Target, large ribosomal subunit protein uL22 from the Patescibacteria group: MEIIALSKSVRIAPRKVRLVADAIRKLSVQTALDSLSNVNKRSAGPLEKTLKSAIANAKNNSKVSFESLAIKSIDILEAPSYKRYHASTKGRVHPYKRRGSHIRIILTDNKSQISNLKSQISSKEPNVQNSNDRKESK

Starting antibody Fv: VH: EVQLQQSGAELVKPGASVKLSCTASGFTLKDREIHWVKQRPEQGLEWIGRIFPRLDFTKYDPKFQGKATITADTSSNTAYLQLSSLTSEDTAVYYCARGQLLDYWGQGTTLTVSS VL: DIVLTQSQKFMSTSVGDRVSVTCKASQNVDNDLAWYQQKPGQSPKALIYSASSRYSGVPDRFTGSGSGTDFTLTISNVQSEDLAEYFCQQYESTPGTFGGGTKLEIK

Predicted starting complex, target first:
């Protein structure tokens, strides 16, 4: 039983998104959601939005309860490049390219997979960014 | 079984401070947001703020900035709400609740501020 | 702050009826809308998350609907134990604000 959400063409490089994704991949859905609202990284917003969409999509399966949801996978794929520009003191614009990302989150209600994932969480100490800003999360 | 056990009712004088507690069982407080909510009969539910204990990050509704201080002690699996400079407007029931979605609520603590 | 308005403070109904409790947000909250039930003398109980998803143990007669700014909690085949106050809450942005509540009375 799988519930899927996609966010396409996120304007953040895949490597930067993967850093945050790796930090939450082994967490429960609820802990991941709470962690994402407290991480001071640009990637946290798009990941949080995609996770919320996956949770909302669970309604399309009336047998899936919120309490039984687990993260099966978070896949970060390279998307087409997008252009950026540097301002210049000479008044010229300097184009350059940045990679975008596609984010796919798959949730499952299979508890046997949940227990295997949770056993790894206790051995993986904080990959969550140290944050010093308590005033803002979005 | 997930539970949030709150401290007992408080009767305090105006101008004092009080510290209310919320002890979690059935889950590890460190890894979850704990939210505090104020309820008065005619004003409904008011969100006070939250803490994410692993990072000691707090956020408050601006109305409660300076009034409320939210802390947590991960070793005792307990979150706290401290209210300062108490007035009659602080007389209310105070709830703690778990997670961004508030999926489990404590039983509430009644605070009465009276001369 | 996002303001949630529940336009009816009180509603009265009979067992077996169908009632709808409305909640309007001052700005778009996508599907980040929850519903809570508070029976007299009790703490709030979570009913609905993500606008329309029921928590485990919530009867099928409770249905959430809507997205964006306009949301509805519908109770079909109302039962006497549904006597409660119903609150909506948005969690799209901080602070997570609540609606003013709708008290449902059963005749």
């Amino acid at each position: 039983m799988e519930i899927i959400a996609l966010s396409k063409s996120v304007r953040i490089a895949p490597r930067k998104v993967r850093l945050v994704a790796d930090a939450i991949r082994k967490l429960s859905v609820q802990t991941a959601l709470d962690s994402l609202s407290n991480v001071n990284k640009r990637s946290a917003g798009p990941l949080e939005k995609t996770l919320k969409s996956a949770i909302a999509n669970a309604k399309n399966n009336s047998k899936v309860s919120f309490e039984s949801l687990a993260i099966k996978s978070i896949d970060i794929l390279e998307a087409p490049s997008y252009k950026r520009y540097h301002a210049s003191t000479k008044g010229r614009v300097h184009p350059y390219k940045r990679r975008g990302s596609h984010i796919r989150i798959i949730l499952t209600d299979n508890k046997s997979q949940i227990s295997n994932l949770k056993s790894q969480i206790s051995s993986k100490e904080p990959n969550v960014q140290n944050s010093n800003d308590r005033k803002e999360s979005k | 079984e997930v539970q949030l056990q709150q401290s007992g009712a408080e009767l305090v004088k105006p101008g004092a401070s009080v510290k209310l507690s919320c002890t979690a069982s059935g889950f590890t407080l460190k890894d979850r947001e704990i939210h505090w909510v104020k309820q008065r009969p005619e004003q409904g539910l008011e969100w006070i703020g939250r803490i994410f204990p692993r990072l000691d990050f707090t956020k408050y509704d601006p109305k409660f900035q300076g009034k409320a201080t939210i802390t947590a002690d991960t070793s005792s699996n307990t979150a706290y709400l401290q209210l300062s400079s108490l007035t009659s407007e602080d007389t209310a029931v105070y709830y703690c609740a778990r997670g961004q979605l508030l999926d489990y609520w404590g039983q509430g603590t009644t605070l009465t501020v009276s001369s | 702050d996002i303001v949630l308005t529940q336009s009816q403070k009180f509603m009265s109904t009979s067992v077996g009826d169908r009632v709808s409790v409305t909640c309007k947000a001052s700005q778009n909250v996508d599907n980040d809308l929850a519903w809570y039930q508070q029976k007299p003398g009790q703490s709030p109980k979570a009913l609905i998350y993500s606008a329309s998803s029921r928590y485990s143990g919530v009867p099928d007669r409770f249905t959430g609907s809507g997205s964006g700014t306009d949301f509805t909690l519908t109770i079909s085949n109302v039962q006497s134990e549904d006597l409660a106050e119903y609150f909506c809450q948005q969690y799209e942005s901080t602070p997570g604000t609540f609606g003013g509540g709708t008290k449902l009375e059963i005749k």

The site is mostly helical. VH covers the target's Q30 to N38, where D34 forms a salt bridge with VH R32, and reaches E48, K52 and F66. VL lies along K52, I55, A56 and F66. Binder residues carry VH or VL, target residues have no prefix, and numbering is sequential along each chain. All structures and outcomes here come from computation, with nothing measured in an assay.

Step 1 is VH F52S/VH K59N, best read as a large downgrade to predicted binding. VH F52 lies across D34, S35 and N38, while VH K59 touches E136. The variant cannot be placed reliably. Losing the broad aromatic surface is a plausible cause, though the mutations are not separated.

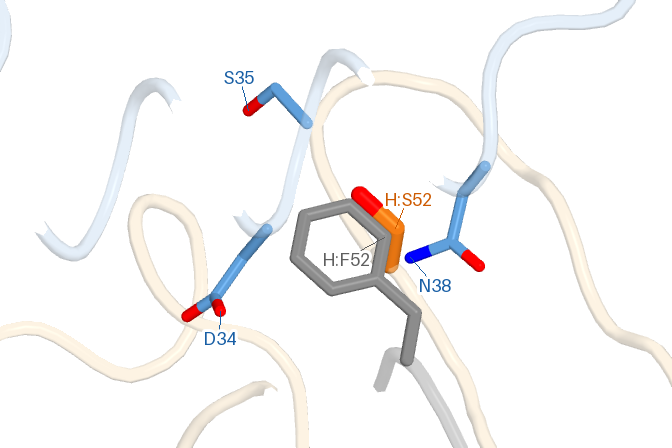
VH F52S beside D34, S35 and N38, with the old side chain gray, the new one orange and target residues blue. Here and below, any dashes link polar atoms that lie close in one sampled model; some don't hold up in repeat predictions, and the text doesn't count them.

In step 2, VH F57V favors binding in the model. Both phenylalanine and valine rest against N38, so a ring appears unnecessary here, but the contacts do not explain the gain. This variant becomes the current lead.

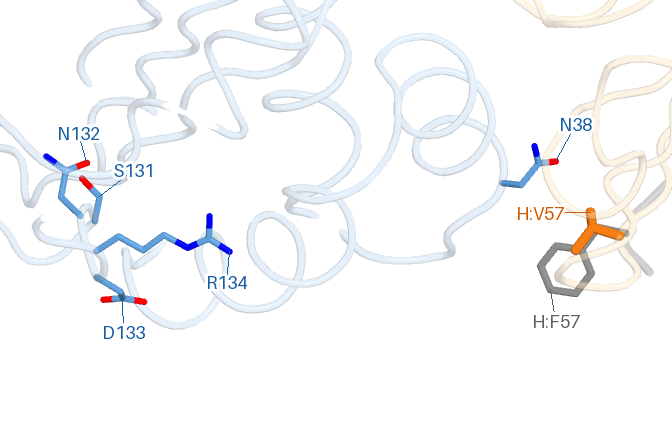
VH F57V with N38 and the stretch from S131 to R134.

Step 3, VH R32F, loses heavily to the current lead on predicted affinity. The arginine hydrogen-bonds to Q30 and pairs with D34. Phenylalanine can do neither, which probably explains why no dependable complex emerges.

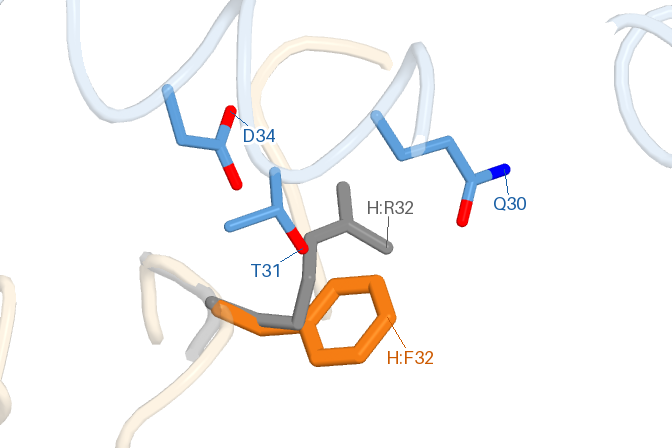
VH R32F near Q30, T31 and D34, overlaid on the earlier pose.

With VL S53D in step 4, the complex is expected to form far less readily. The serine sits against K59, so an acid might seem a natural partner, yet the variant finds no convincing placement. The contacts leave this unexplained.

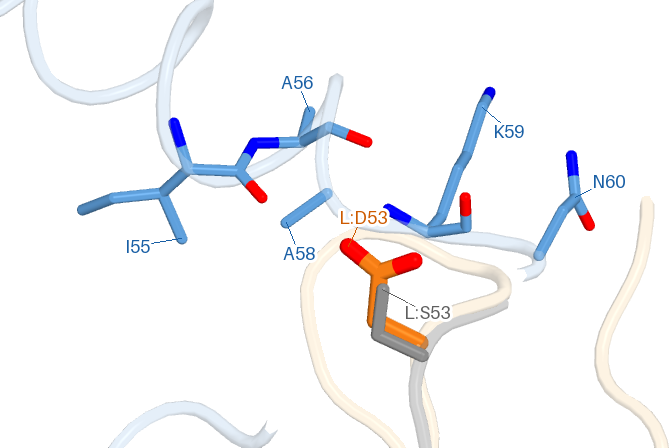
VL S53D near I55, A56 and K59, overlaid on the earlier pose.

Step 5 brings VH Q100Y/VH L101Y, and predicted binding improves. VH Y100 keeps the glutamine's contact with L33, its backbone hydrogen bond to D34 and its hydrogen bonds to E48 and K52, while adding packing against S37 and K52. VH Y101 extends from F66 to L33. The rings seem to cover more surface without sacrificing polar bonds, though neither earns the credit alone.

Elsewhere, VL R54 gains a backbone hydrogen bond to K59, while the VH R32 bond to Q30 and light-chain packing against K52 and A56 are lost. Both tyrosines join the current lead.

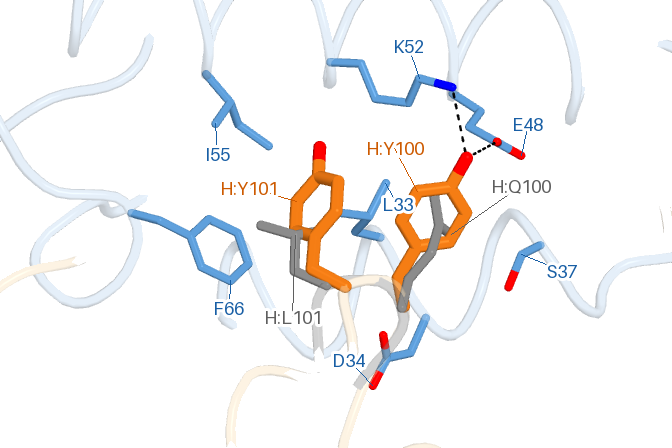
VH Q100Y/VH L101Y among L33, D34, S37, E48, K52 and F66.

Think of step 6, VH L55G, as a downgrade to modelled binding. The leucine leans on N38, whereas glycine makes no lasting contact and may loosen CDR-H2. The hydrogen bond to K59 also shifts from VL R54 to VL S52.

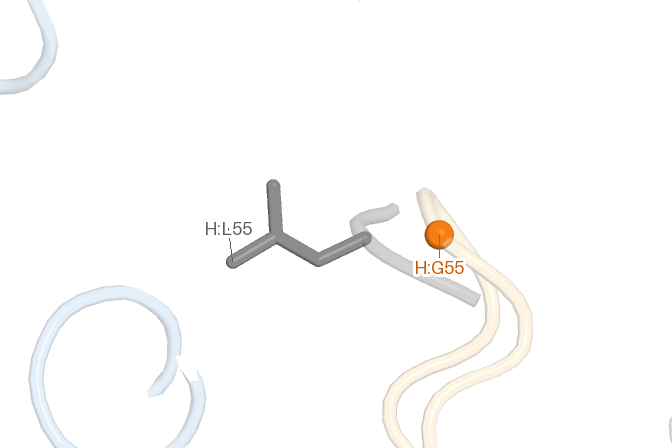
VH L55G, with the old binder overlaid on the new pose and no target residue close enough to draw.

Step 7, VL D32N/VL S53L, is predicted to be roughly binding-neutral. At this point VL D32 forms a salt bridge with K52, which asparagine turns into a hydrogen bond. VL position 53 exchanges contact with K59 for A56. Small effects could be cancelling, and the current lead stands.

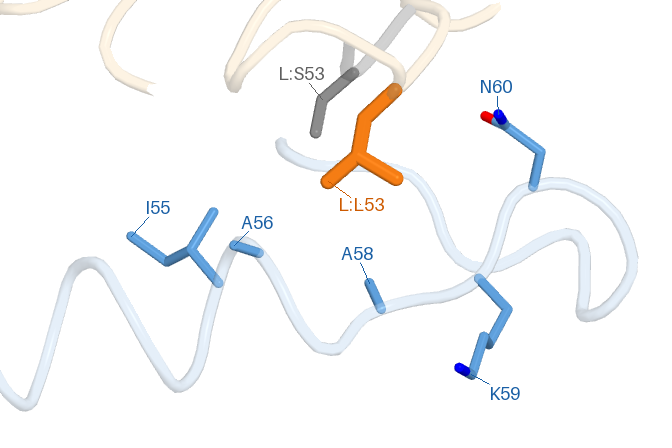
VL S53L beside I55, A56 and K59.

In step 8, VH R32K/VH Y100V/VH D103N loses by a wide margin on computed affinity, and its placement is uncertain. Valine lacks the tyrosine's reach and hydroxyl for E48 and K52. Lysine keeps the charge facing D34 but changes the geometry, and VH D103 only grazes F66 beforehand. The first two mutations are the likelier causes.

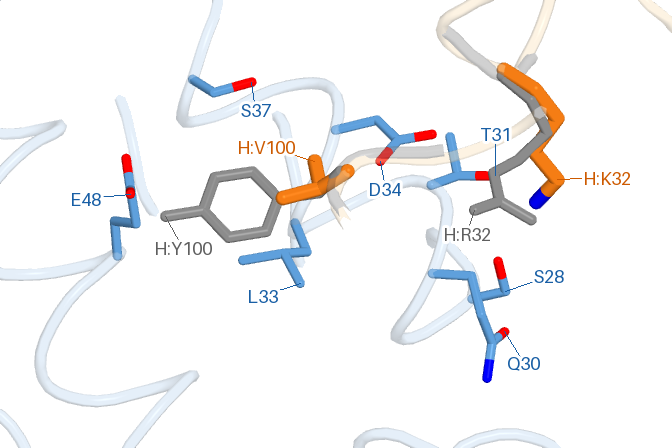
VH Y100V/VH R32K near Q30, L33, D34 and E48, overlaid on the earlier pose.

With VH L29V/VH L102M/VL S53L in step 9, the complex is predicted to form more readily. Neither VH position holds a steady target contact before or after. VL L53 now spans A56 and K59, a suitable nonpolar setting of methyl group and lysine stem. Meanwhile, VL Y49 leaves F66 and VH D103 comes near the like-charged E67.

The leucine is the visible gain, but it was also part of the tie in step 7, and the VH mutations could act indirectly. All three enter the current lead.

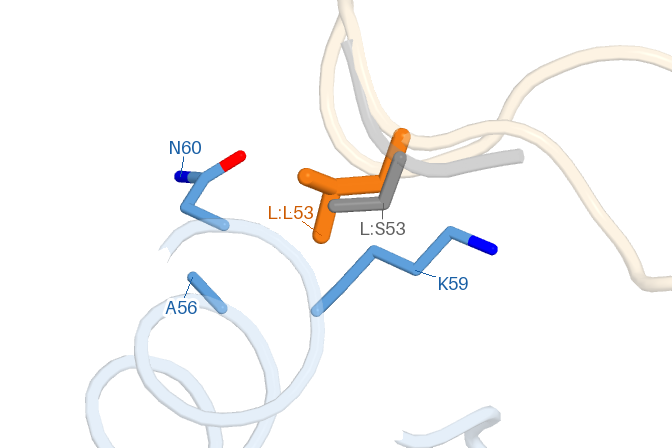
VL S53L with A56, K59 and N60.

Step 10 is VH F52D/VH D103Y, and predicted binding is impaired. VH D52 hydrogen-bonds to N38 but gives up the ring's coverage of D34 and S35. VH Y103 removes the charge near E67 and hardly contacts it, while VH R54 gains a hydrogen bond to S35. The new bonds apparently do not make up for the lost packing.

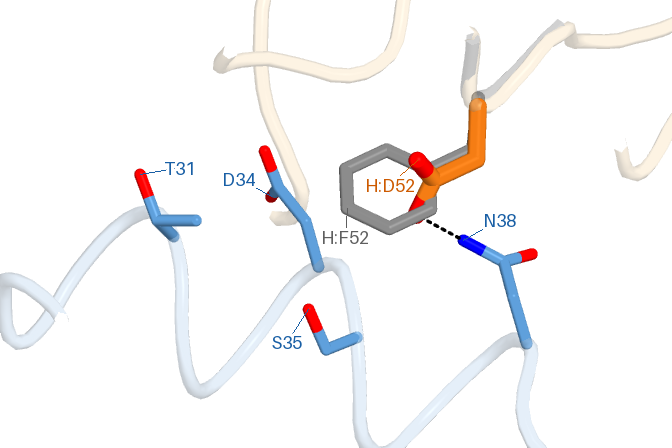
VH F52D beside D34, S35 and N38.

Step 11, VH F52L/VH Y100L/VH D103H, counts as a severe downgrade to computed binding, with no reliable structure for the complex. Histidine removes the acid near E67, but the leucines replace two central rings and cannot reproduce the tyrosine's side-chain hydrogen bonds. Hydrophobicity alone seems insufficient, although blame cannot be apportioned.

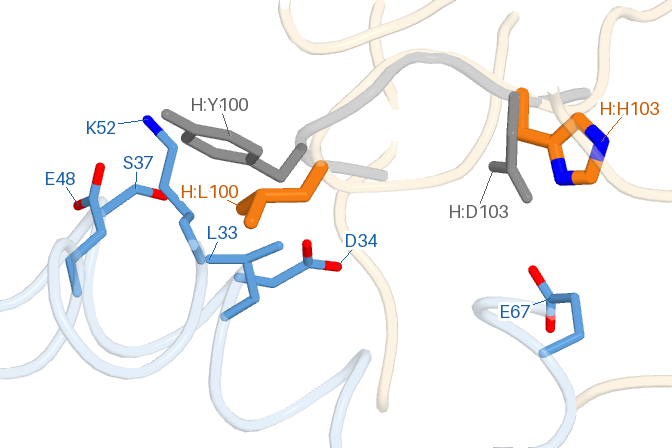
VH Y100L/VH D103H near L33, D34, E48, K52 and E67, overlaid on the earlier pose.

In step 12, VL S56N is about neutral for modelled binding. Serine brushes S65, and asparagine brushes S65 and E67, as suits a tolerant edge position. The mutation is not kept.

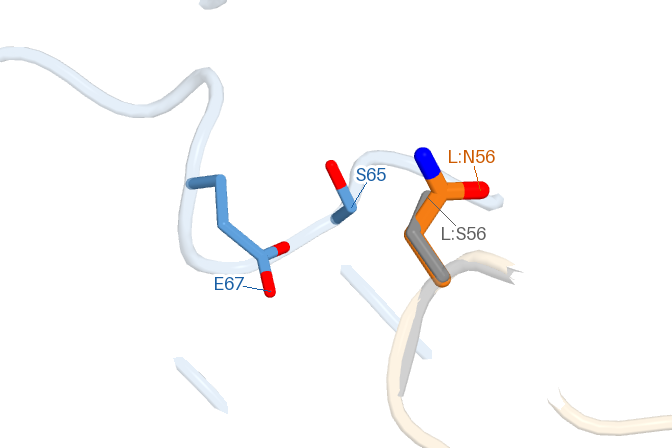
VL S56N near S65 and E67.

Step 13, VH R32H/VL D32E, loses on predicted affinity. VL E32 preserves the salt bridge with K52, but VH H32 only skims Q30, T31 and D34. Hydrogen bonds from VH R50 to the S37 backbone and from VH Y100 to E48 also disappear, despite new packing of VH D31 against T31 and VH L55 against V39. The missing D34 salt bridge is the natural suspect.

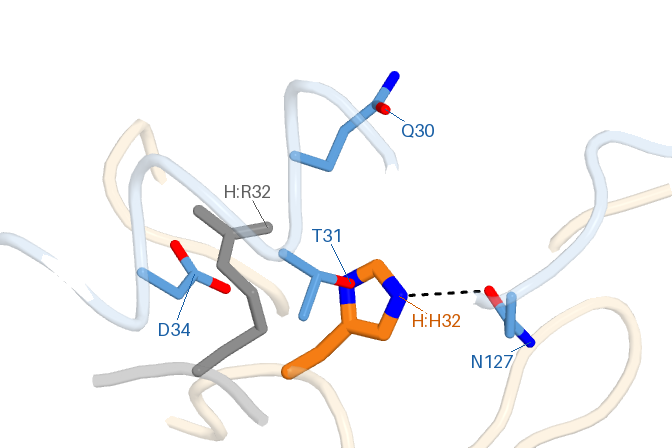
VH R32H with Q30, T31 and D34.

Given VH R32Q/VH G99Y/VL R54E in step 14, the complex is expected to form much less readily. No trustworthy placement results, and each mutation carries a risk. Glutamine removes the charge facing D34, tyrosine adds bulk where glycine just reaches D34, and glutamate reverses the charge of a residue with a backbone hydrogen bond to K59.

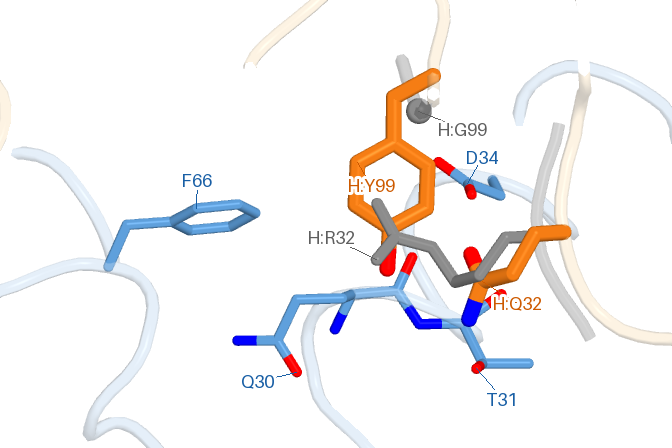
VH R32Q/VH G99Y near Q30, T31, D34 and F66, overlaid on the earlier pose.

Step 15 introduces VH E33N/VH Y101F/VL D32N, leaving predicted binding essentially unchanged. VH N33 keeps the glutamate's bonds to D34, S37 and N38 and replaces a like-charge approach to D34 with another hydrogen bond. VH F101 still covers L33 and F66, suggesting the hydroxyl is dispensable. VL N32 again trades the K52 salt bridge for a hydrogen bond, and VH R54 leaves L27. Gains and losses may balance, and the current lead stays.

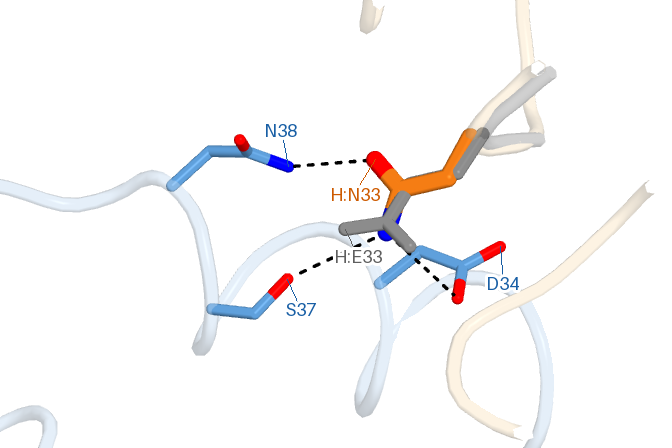
VH E33N among D34, S37 and N38.

Think of step 16, VH R54Q/VL D32F/VL L53G, as a large downgrade to expected binding. VH Q54 abandons L27 and only grazes S35. VL F32 lies against K52 without a salt bridge, while VL G53 loses A56 and hardly reaches K59. The VL R54 bond to K59 goes too. New packing at I55, A56 and F66, and relief of the charge near E67, apparently cannot compensate.

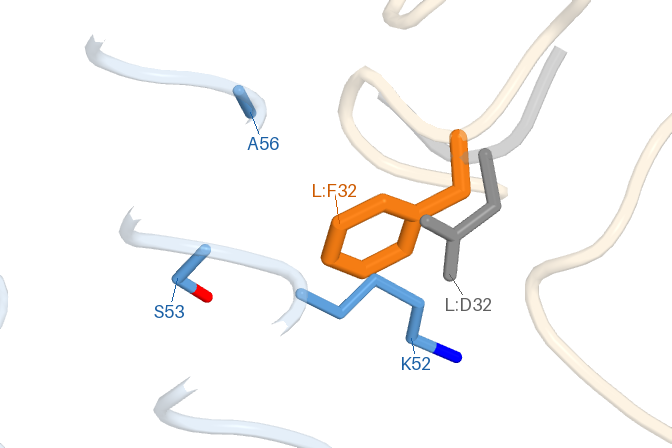
VL D32F near K52, S53 and A56, with the old binder overlaid on the new pose.

In step 17, VL D32Y/VL L53V disfavors binding in the model. Tyrosine replaces the K52 salt bridge with packing, and the shorter valine retains K59 but loses A56. Either loss could account for the result.

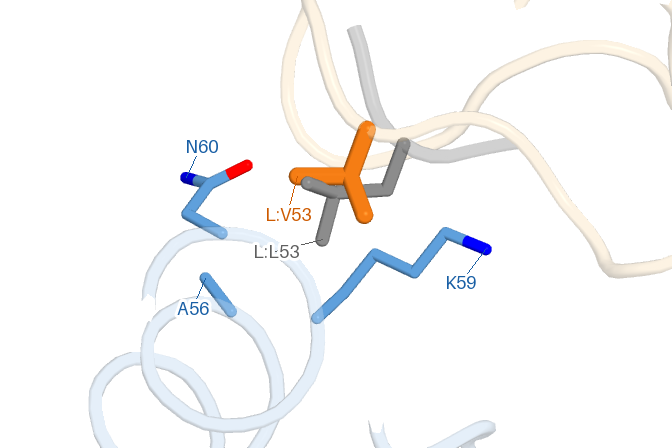
VL L53V with A56, K59 and N60.

The best design is the lead from step 9, combining VH L29V/VH F57V/VH Q100Y/VH L101Y/VH L102M with VL S53L. Its interface is modelled with confidence, and its predicted binding is far better than that of the starting Fv.

Final sequences: VH: EVQLQQSGAELVKPGASVKLSCTASGFTVKDREIHWVKQRPEQGLEWIGRIFPRLDVTKYDPKFQGKATITADTSSNTAYLQLSSLTSEDTAVYYCARGYYMDYWGQGTTLTVSS VL: DIVLTQSQKFMSTSVGDRVSVTCKASQNVDNDLAWYQQKPGQSPKALIYSASLRYSGVPDRFTGSGSGTDFTLTISNVQSEDLAEYFCQQYESTPGTFGGGTKLEIK

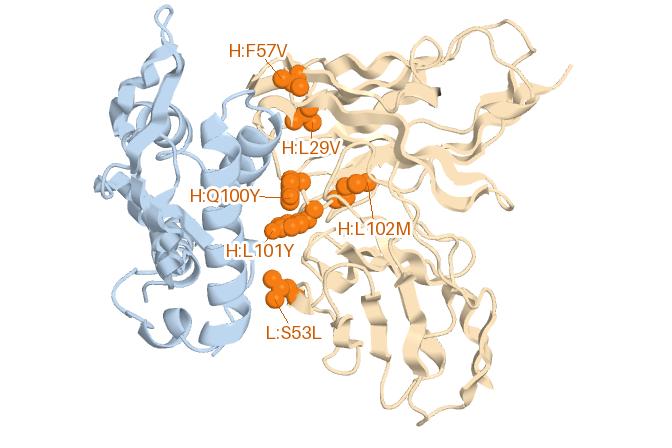
The final complex, with the target pale blue, the binder pale orange and side chains that differ from the start as orange spheres.

The predictions favor a binder that surrounds D34 and N38 with both charge and packing. That means arginine at VH 32 for D34, phenylalanine at VH 52 across D34, S35 and N38, and hydrogen bonding from VH 33. Beside N38, they favor keeping leucine at VH 55 and using valine at VH 57. In CDR-H3, they favor tyrosine at VH 100 to reach E48 and K52, together with an aromatic ring at VH 101 over L33 and F66. On the light chain, the better-scoring variants offer K52 an acid or amide from VL 32, and the best design spans A56 and K59 with leucine at VL 53.

The clearest changes to avoid, each predicted to hurt on its own, are VH R32F, VH L55G and VL S53D. Other replacements of VH R32 or VH F52, aliphatic residues at VH 100 and aromatics at VL 32 also accompany predicted losses, though always alongside other mutations.